# Mutating a nanobody against a bacterial nucleotidyl transferase domain protein

The target is a bacterial polymerase nucleotidyl transferase domain-containing protein.

Target sequence, possibly a single domain: MIAQKSDKTGYTKPSQTENMLHLSTVPHQAIEAFCRKHHVRRLSLFGSAARGELRPESDVDVLVEFQAEARVGFLELSRMQRELTEIFHRPVDLVPRAGLKPAIREQILEEEVVLYAA

Starting nanobody, numbered sequentially rather than by an antibody scheme: EVQLVESGGGLVQPGGSLTLSCAASGFEFIVPEMAWYRQAPGKKRELVAGISRKGEGFYMDSVKGRFTISRDNAKNSVYLQMNSLRAEDTAVYYCAARQDDDEGRSYFTFYWGQGTLVTVSS

Here is the predicted structure of the unmutated complex.
């Protein structure tokens, strides 16, 4: 199994199915460009994706925290969700940190997997 | 004491019309943006339409041409006129509002109503 990694120039691009199953293939450069474009301070996975339990057909739960000067409305939030869906190649459920109820906020923040932090 | 209260949901036949209303109370300022979301059984809550303080509306593709959003700033209320309703429009509809906390701090607060059920069925 391991013997097949010697030639990196022939690296097979992840398929959409593999990309949805393996978070290590998340394109960091695309995430960084997205976060800078939308004034994001912190972008994280939570839920099944953060716990390593993501199924091929499941949505990816993403938590977003905005920079102090950001004024993100519902339209921009919807565009961000669509852009992240394109980046992850699967549906994304984008949740603003300010929208978390206090009762579950601590639990989500303990399990989160950070993708970007400014 | 912040509240968003939806009303106007009900049972309607395919092709029919319904108007949803949402009244926002407990806010110290005019809410800068309001929106409607919906959640069908077994699906995630999704944005339907939104509207700015100035009354500029936007719509998701699934409802364009059939739904119209409007607001009355004097009443801090938003409305969703739904025409040509289809079975696929069956969902709990939620009103949402965005409010800046104050002075441009590093976070926004989003508020949600309790939802109003719309059922489109023969």
């Amino acid at each position: 199994m391991i013997a097949q990694k010697s030639d990196k120039t022939g690296y097979t691009k992840p398929s959409q199915t593999e990309n949805m199953l393996h978070l290590s293939t998340v394109p960091h450069q695309a995430i960084e460009a997205f976060c800078r474009k939308h004034h994001v301070r912190r972008l994280s996975l939570f839920g099944s994706a953060a716990r390593g339990e993501l199924r091929p057909e499941s949505d990816v739960d993403v938590l977003v925290e905005f920079q102090a000067e950001a004024r993100v409305g519902f339209l921009e939030l919807s565009r961000m969700q669509r852009e992240l869906t394109e980046i992850f190649h699967r549906p994304v459920d984008l949740v603003p940190r300010a929208g978390l109820k206090p009762a579950i906020r601590e639990q989500i923040l303990e399990e989160e997997v950070v993708l970007y932090a400014a | 004491e912040v509240q968003l209260v939806e009303s106007g949901g009900g049972l309607v036949q395919p092709g029919g019309s319904l108007t949803l209303s949402c009244a926002a109370s407990g806010f110290e300022f005019i809410v800068p943006e309001m929106a409607w979301y919906r959640q069908a059984p077994g699906k995630k809550r999704e944005l339907v339409a939104g509207i700015s303080r100035k009354g500029e509306g936007f719509y998701m593709d699934s409802v364009k041409g059939r739904f119209t959003i409007s607001r009355d700033n004097a009443k801090n209320s938003v409305y969703l006129q739904m025409n040509s309703l289809r079975a696929e429009d069956t969902a709990v509809y939620y009103c949402a509002a965005r409010q800046d906390d104050d002075e441009g701090r590093s976070y926004f607060t989003f508020y949600w109503g309790q939802g109003t059920l719309v059922t489109v069925s023969s």

All structures and binding outcomes here are computed predictions, not measurements.

## F58→D and D100→F

The starting nanobody is our first template, the design to beat. Its F58, in CDR2, rests against target F74 and L75, while D100, in CDR3, grazes target R71. If this variant were built, would it beat the template at binding?

Result: Probably not; it is predicted to fall far short. No reliable pose emerges. Putting a charge against hydrophobic side chains is a plausible cause, though either mutation could be responsible.

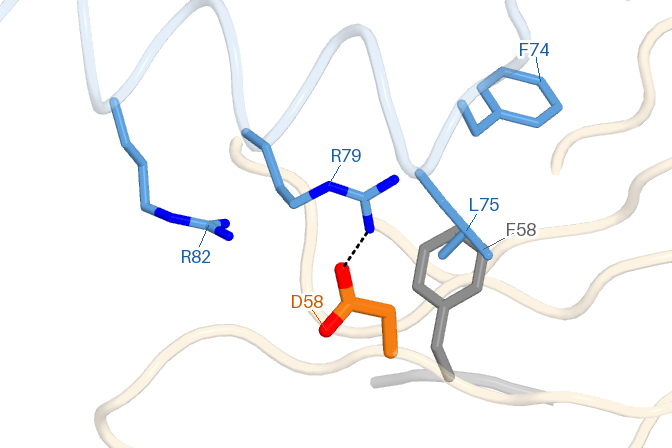
F58→D near target F74 and L75, with the old side chain gray, the new one orange and target residues blue. Each close-up shows one of several predicted models, with close polar atoms joined by dashes; the text counts only contacts that most of the models share.

## M34→L and F58→L

Binder M34, in CDR1, only brushes target F74, whereas F58 lies against both F74 and L75. Does leucine at both positions strengthen the binder's hold?

Result: No, predicted binding gets much weaker, and the binder cannot be placed with confidence. Leucine is still hydrophobic, so position 58 may need a ring's size or shape, but M34→L could also disturb the nanobody's core.

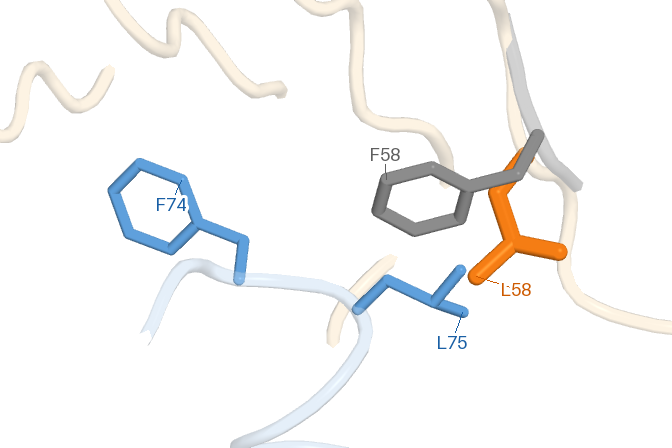
F58→L laid onto the template's pose, beside target F74 and L75.

## A97→E, R98→L and T109→Y

In CDR3, R98 hydrogen-bonds to the backbone of target V72 and contacts G73 and F74. Binder A97 grazes target F74, and binder T109 grazes target A98. Is this variant going to bind worse?

Result: No, it is predicted to bind better and becomes the template. In a shifted pose, L98 still meets target G73 and F74 without the hydrogen bond, E97 remains marginal, and Y109 finds no lasting partner. A smaller, uncharged residue may suit the surroundings of target F74, but no single mutation can claim the gain.

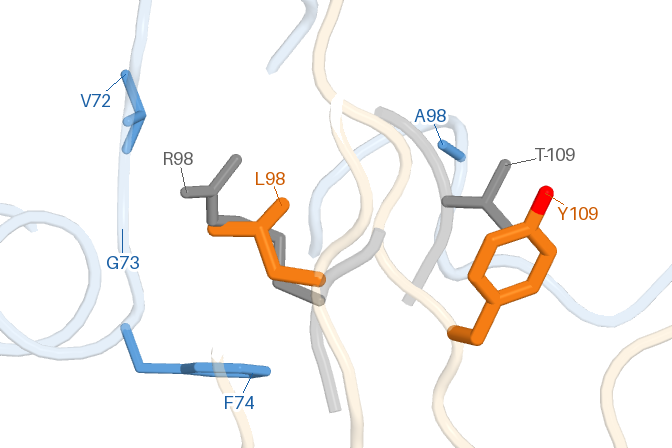
R98→L and T109→Y with target V72, G73, F74 and A98.

## L98→A

The binder's new L98 sits against target G73 and F74. Would trimming it to alanine hurt how the binder sticks?

Result: No, it is actually predicted to help, and this variant becomes the template. Binder A98 keeps the contact with target F74. Further along CDR3, D100 now leans on target R71, while E103 and G104 form backbone hydrogen bonds with target E69. Less bulk probably lets CDR3 settle along this target loop.

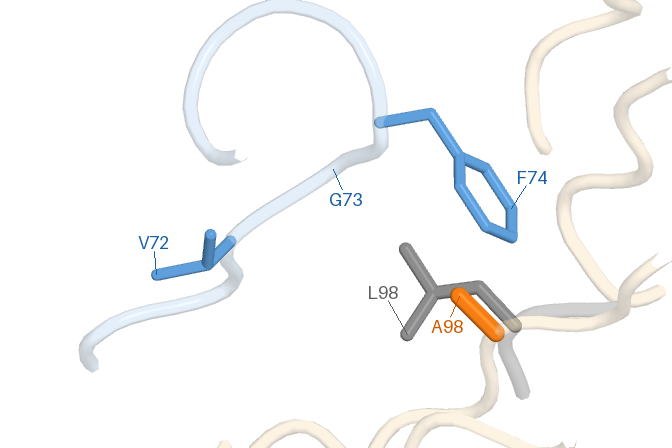
L98→A beside target V72, G73 and F74.

## R105→D and S106→G

In CDR3, R105 contacts target A68, and S106 nestles against target R71 and V72, hydrogen-bonding to their backbone. Does this variant gain or lose affinity compared with the template?

Result: It loses a great deal of predicted affinity. The pose shifts, D105 only skims the target, and G106 bonds to the backbone of target A70. Binder E103 and G104 let go of target E69. Charge reversal, loss of the serine hydroxyl, or both may unsettle the loop.

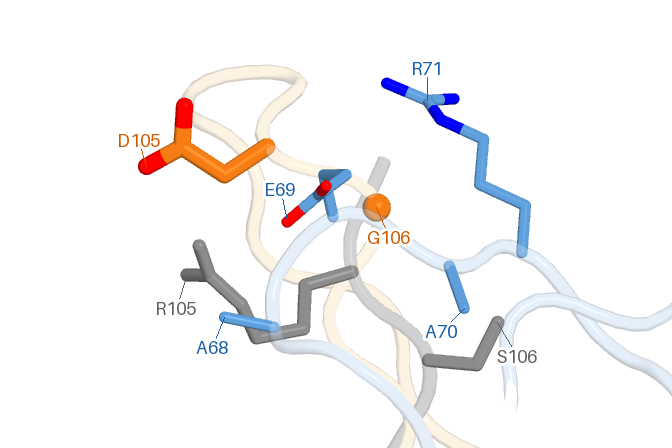
S106→G and R105→D near target A68 to R71, with the old binder laid onto the new pose.

## A96→F and Y107→V

At the base of CDR3, A96 touches target F74; further along, Y107 rests on target A98. Do these mutations impair binding?

Result: Yes, predicted binding is severely impaired, with no trustworthy pose. A ring at 96 probably takes space that target F74 needs, although losing the tyrosine may contribute.

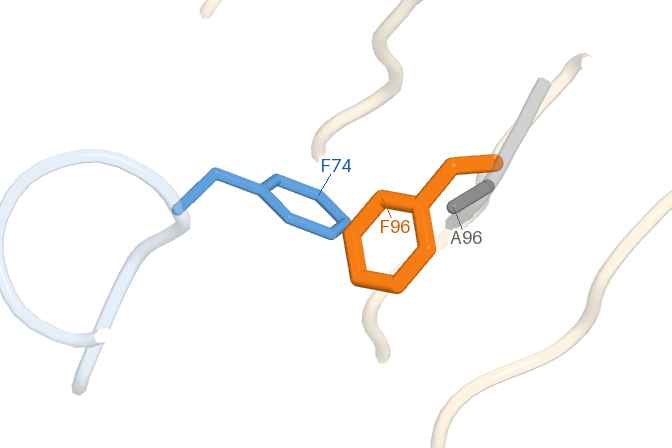
A96→F laid onto the template's pose, beside target F74.

## A96→M and F108→I

Binder A96 borders target F74. F108, in CDR3, spreads across target V72, G73, F74, L77 and P96 and shares a backbone hydrogen bond with target A98. Once built, would this variant outperform the template?

Result: Probably not; its computed binding falls far short, and no convincing complex forms. Methionine may crowd target F74, or isoleucine may cover the hydrophobic patch less well than a ring.

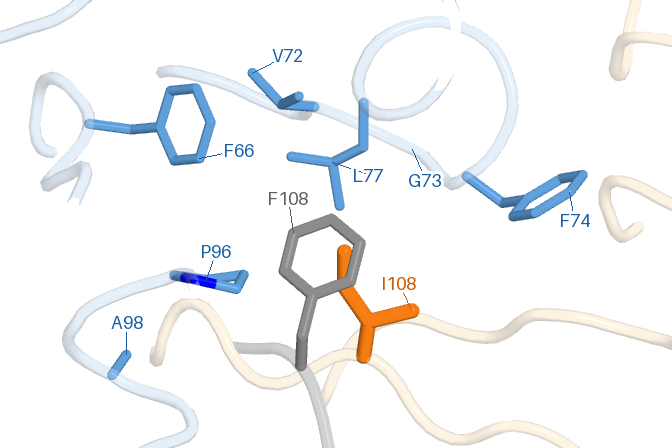
F108→I among target V72, F74, L77 and P96.

## R53→N and D100→Y

R53, in CDR2, has no persistent target contact, while binder D100 forms a salt bridge with target R71. Do these mutations tighten the binder's grip?

Result: No, predicted binding stays roughly where it was, so the template is kept. N53 remains unengaged, and Y100 lies along target R71 and hydrogen-bonds to its backbone. These contacts may offset the loss of the salt bridge and of some hydrogen bonds from binder G104 and S106.

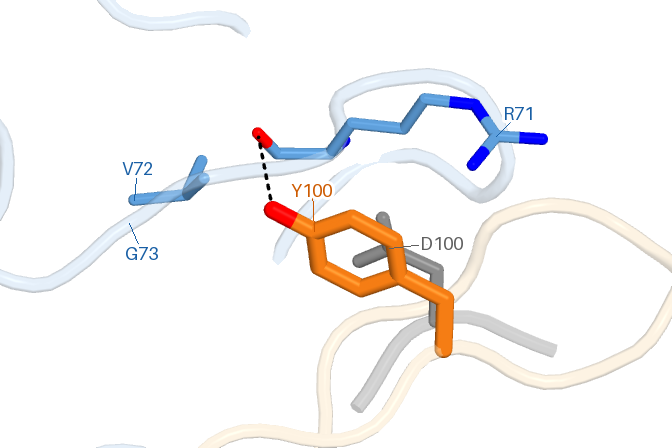
D100→Y with target R71, V72 and G73.

## E103→G and S106→P

Binder E103 pairs backbone to backbone with target E69, and binder S106 bonds to the main chain of target R71 and V72. Will this variant bind worse?

Result: Yes, far worse in the prediction. The pose moves, neither new residue holds a contact, and binder G104 loses its bonds to target E69, A70 and R71. Proline lacks both a hydroxyl and a backbone NH, and glycine adds flexibility, so either could disrupt the pairing.

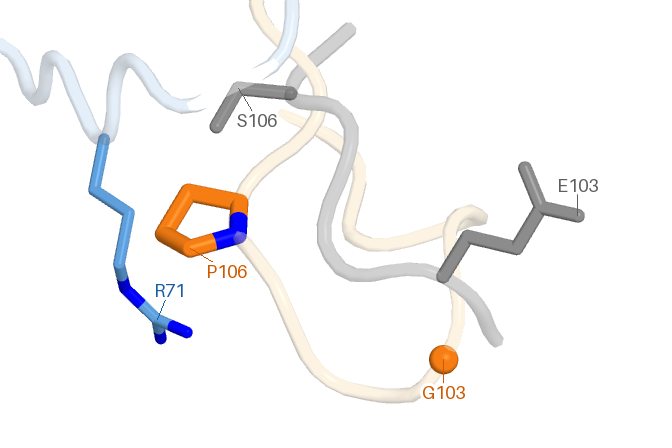
S106→P and E103→G with target R71, the old binder laid onto the new pose.

## A35→F

A35, in CDR1, sets its methyl group against target F74. Would a phenylalanine here hurt binding?

Result: Yes, it is predicted to hurt badly, leaving no dependable pose. This mutation acts alone, so the loss belongs to it. The small alanine probably leaves a hollow for target F74 that a second ring would fill.

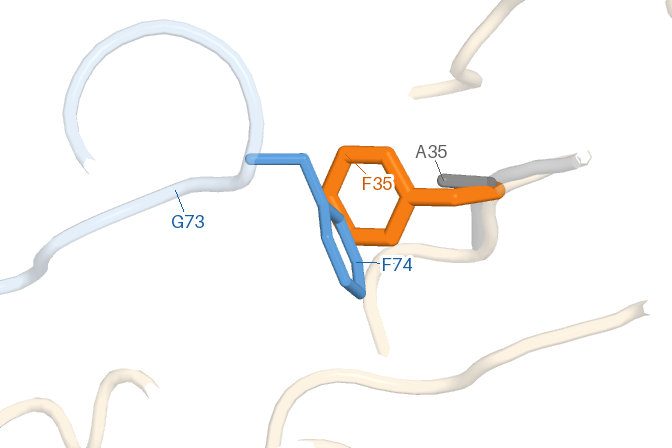
A35→F laid onto the template's pose, beside target G73 and F74.

## R105→G and F108→E

Binder R105 touches target A68, and binder F108 covers the hydrophobic patch around target F74. Is affinity gained or lost with this pair?

Result: Much of the predicted affinity is lost. In an altered pose, G105 and E108 only brush the target, and binder Y107 moves onto target V72 and G73. Glutamate is likely a poor match for a nonpolar patch, though glycine could also loosen the loop.

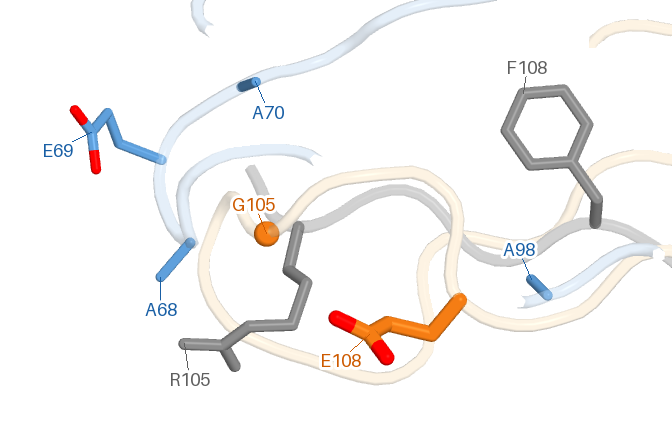
F108→E and R105→G with target A68, E69, A70 and A98, the old binder laid onto the new pose.

## E103→G, G104→D and S106→P

Binder E103, G104 and S106 together hydrogen-bond along the target backbone from E69 to V72. Does replacing all three impair binding?

Result: Yes, modelled binding is greatly impaired. G103 and D104 keep no stable contact, P106 skims target A68 to A70, and binder F108 leaves target F74. The loop probably cannot adopt the shape that backbone pairing requires.

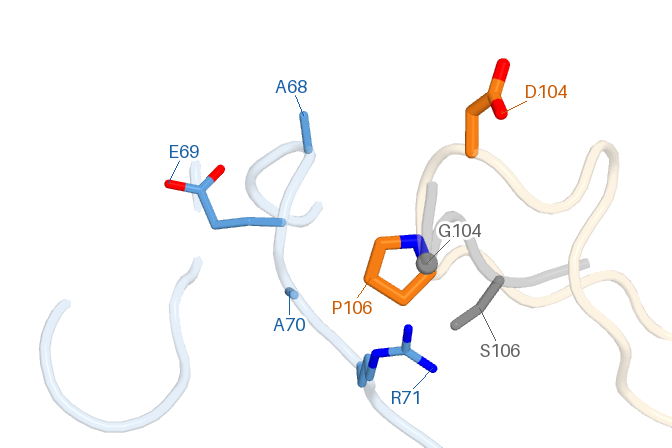
S106→P and G104→D near target A68 to R71, with the old binder laid onto the new pose.

## E33→R and F108→R

E33, in CDR1, touches target F74 and hydrogen-bonds to its backbone, while binder F108 covers the adjoining hydrophobic surface. Would a variant built with both arginines bind better than the template?

Result: Probably not; it is expected to fall far short, and no credible pose is found. Arginine's side chain cannot replace glutamate as a hydrogen-bond acceptor, and at 108 it brings charge to a greasy surface. Either could explain the loss.

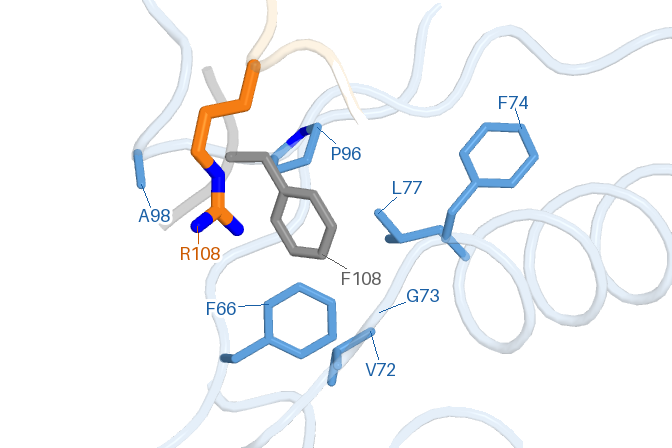
F108→R among target V72, F74, L77 and P96.

## R105→D

Binder R105, which rests against target A68, now changes alone. Does aspartate strengthen the binder's hold?

Result: No, computed binding gets much weaker. D105 has no lasting contact, binder D100 slips from target R71, and binder E103 and G104 lose their bonds to target E69. This mutation is thus damaging even without S106→G. Another negative charge in an already acidic CDR3 may distort the loop or repel target E69.

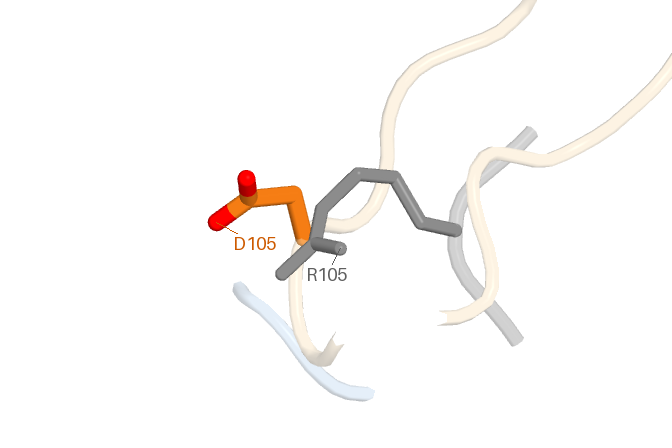
R105→D, with the old binder laid onto the new pose and no target residue close enough to draw.

## E97→A

Binder E97 makes only glancing contact with target F74. Is restoring the original alanine going to make binding worse?

Result: Yes, it is predicted to be far worse. A97 is just as marginal, so its own contacts do not explain the drop. Binder F110 gains contact with target L77, but CDR3 loses contacts with target E69 and R71. This suggests that E97 supports the loop's conformation indirectly.

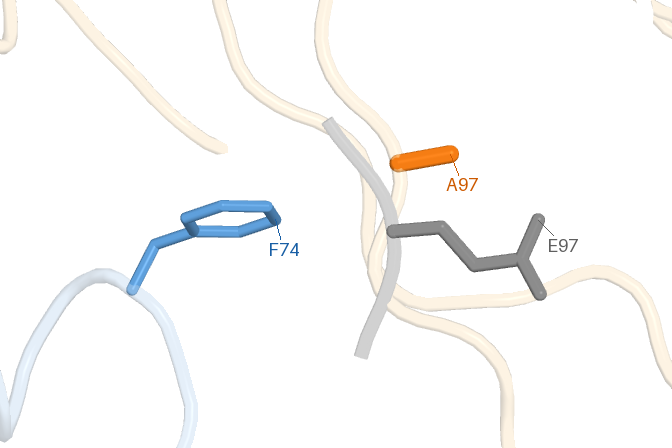
E97→A beside target F74.

## Y107→Q and F108→T

Binder Y107 leans on target A98, and binder F108 spans the patch that includes target V72, F74, L77 and P96. Would swapping both rings for smaller polar side chains hurt binding?

Result: No, it is predicted to help, and the variant becomes the template. The pose shifts. Q107 contacts target F66 and A98 and hydrogen-bonds to the backbone of F66 and A68. T108 bonds to the backbone of target A70 and V72. Binder F110 and W112 cover the hydrophobic patch, and Y109 reaches target A98.

This arrangement apparently outweighs losing the salt bridge to target R71 and the backbone bonds to E69. A ring at 108 is therefore dispensable here, although neither mutation is tested alone.

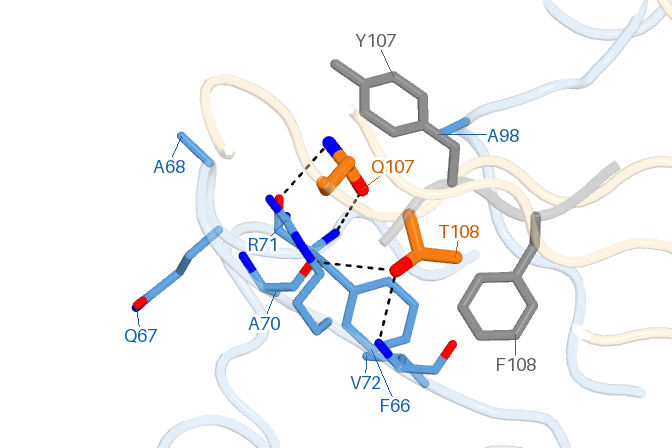
F108→T and Y107→Q with target F66, A68, A70, V72 and A98, the old binder laid onto the new pose.

## E97→A alongside Q107 and T108

In the new template, binder E97 still only grazes target F74. Does alanine gain or lose affinity in this setting?

Result: Neither; predicted affinity is about conserved, and the template keeps E97. A97 brushes target F74, and framework K44 loses its contact with target Q81. The rearranged CDR3 seems no longer to depend on the glutamate, so the cost of a mutation can change with its surroundings.

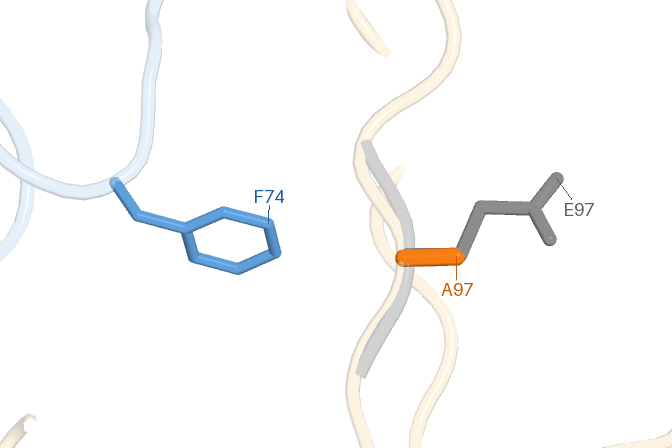
E97→A next to target F74.

## What the target wants from a binder

The best design carries A97→E, R98→A, Y107→Q, F108→T and T109→Y. It is predicted to bind far better than the starting nanobody, with a confidently modelled interface.

Final sequence: EVQLVESGGGLVQPGGSLTLSCAASGFEFIVPEMAWYRQAPGKKRELVAGISRKGEGFYMDSVKGRFTISRDNAKNSVYLQMNSLRAEDTAVYYCAEAQDDDEGRSQTYFYWGQGTLVTVSS

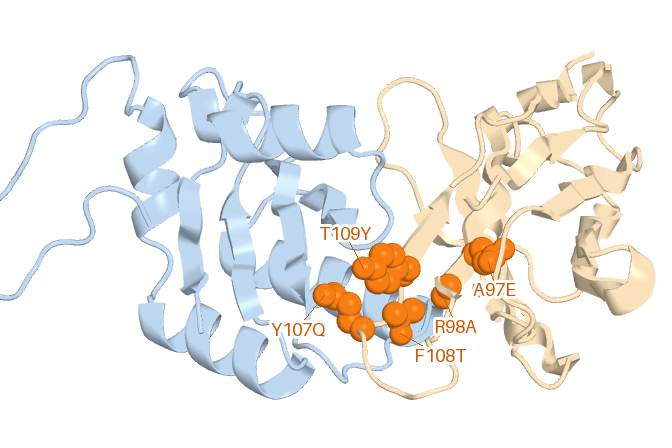
The final complex, with the target pale blue, the binder pale orange and side chains that differ from the start as orange spheres.

Above all, the predictions favor room for target F74, in a pocket lined by binder E33, A35, Y37, L47, A96, A98 and F110. Small side chains suit 35 and 98, and probably 96, while E33 supplies a hydrogen bond to the target backbone. Aromatic residues cover the nearby surface: binder F58 on target L75, binder F110 and W112 on target L77 and P96, and binder Y109 and Y111 around target G99.

Along the target stretch from F66 to V72, the predictions favor a CDR3 that hydrogen-bonds to the backbone, best achieved here by the neutral, polar pair Q107 and T108.

They disfavor bulk in the pocket and, in the earlier loop arrangement, aspartate at 105 or alanine at 97. Replacing F58, or introducing proline at 106 or charge at 108, also looks risky, though each is seen only alongside other mutations.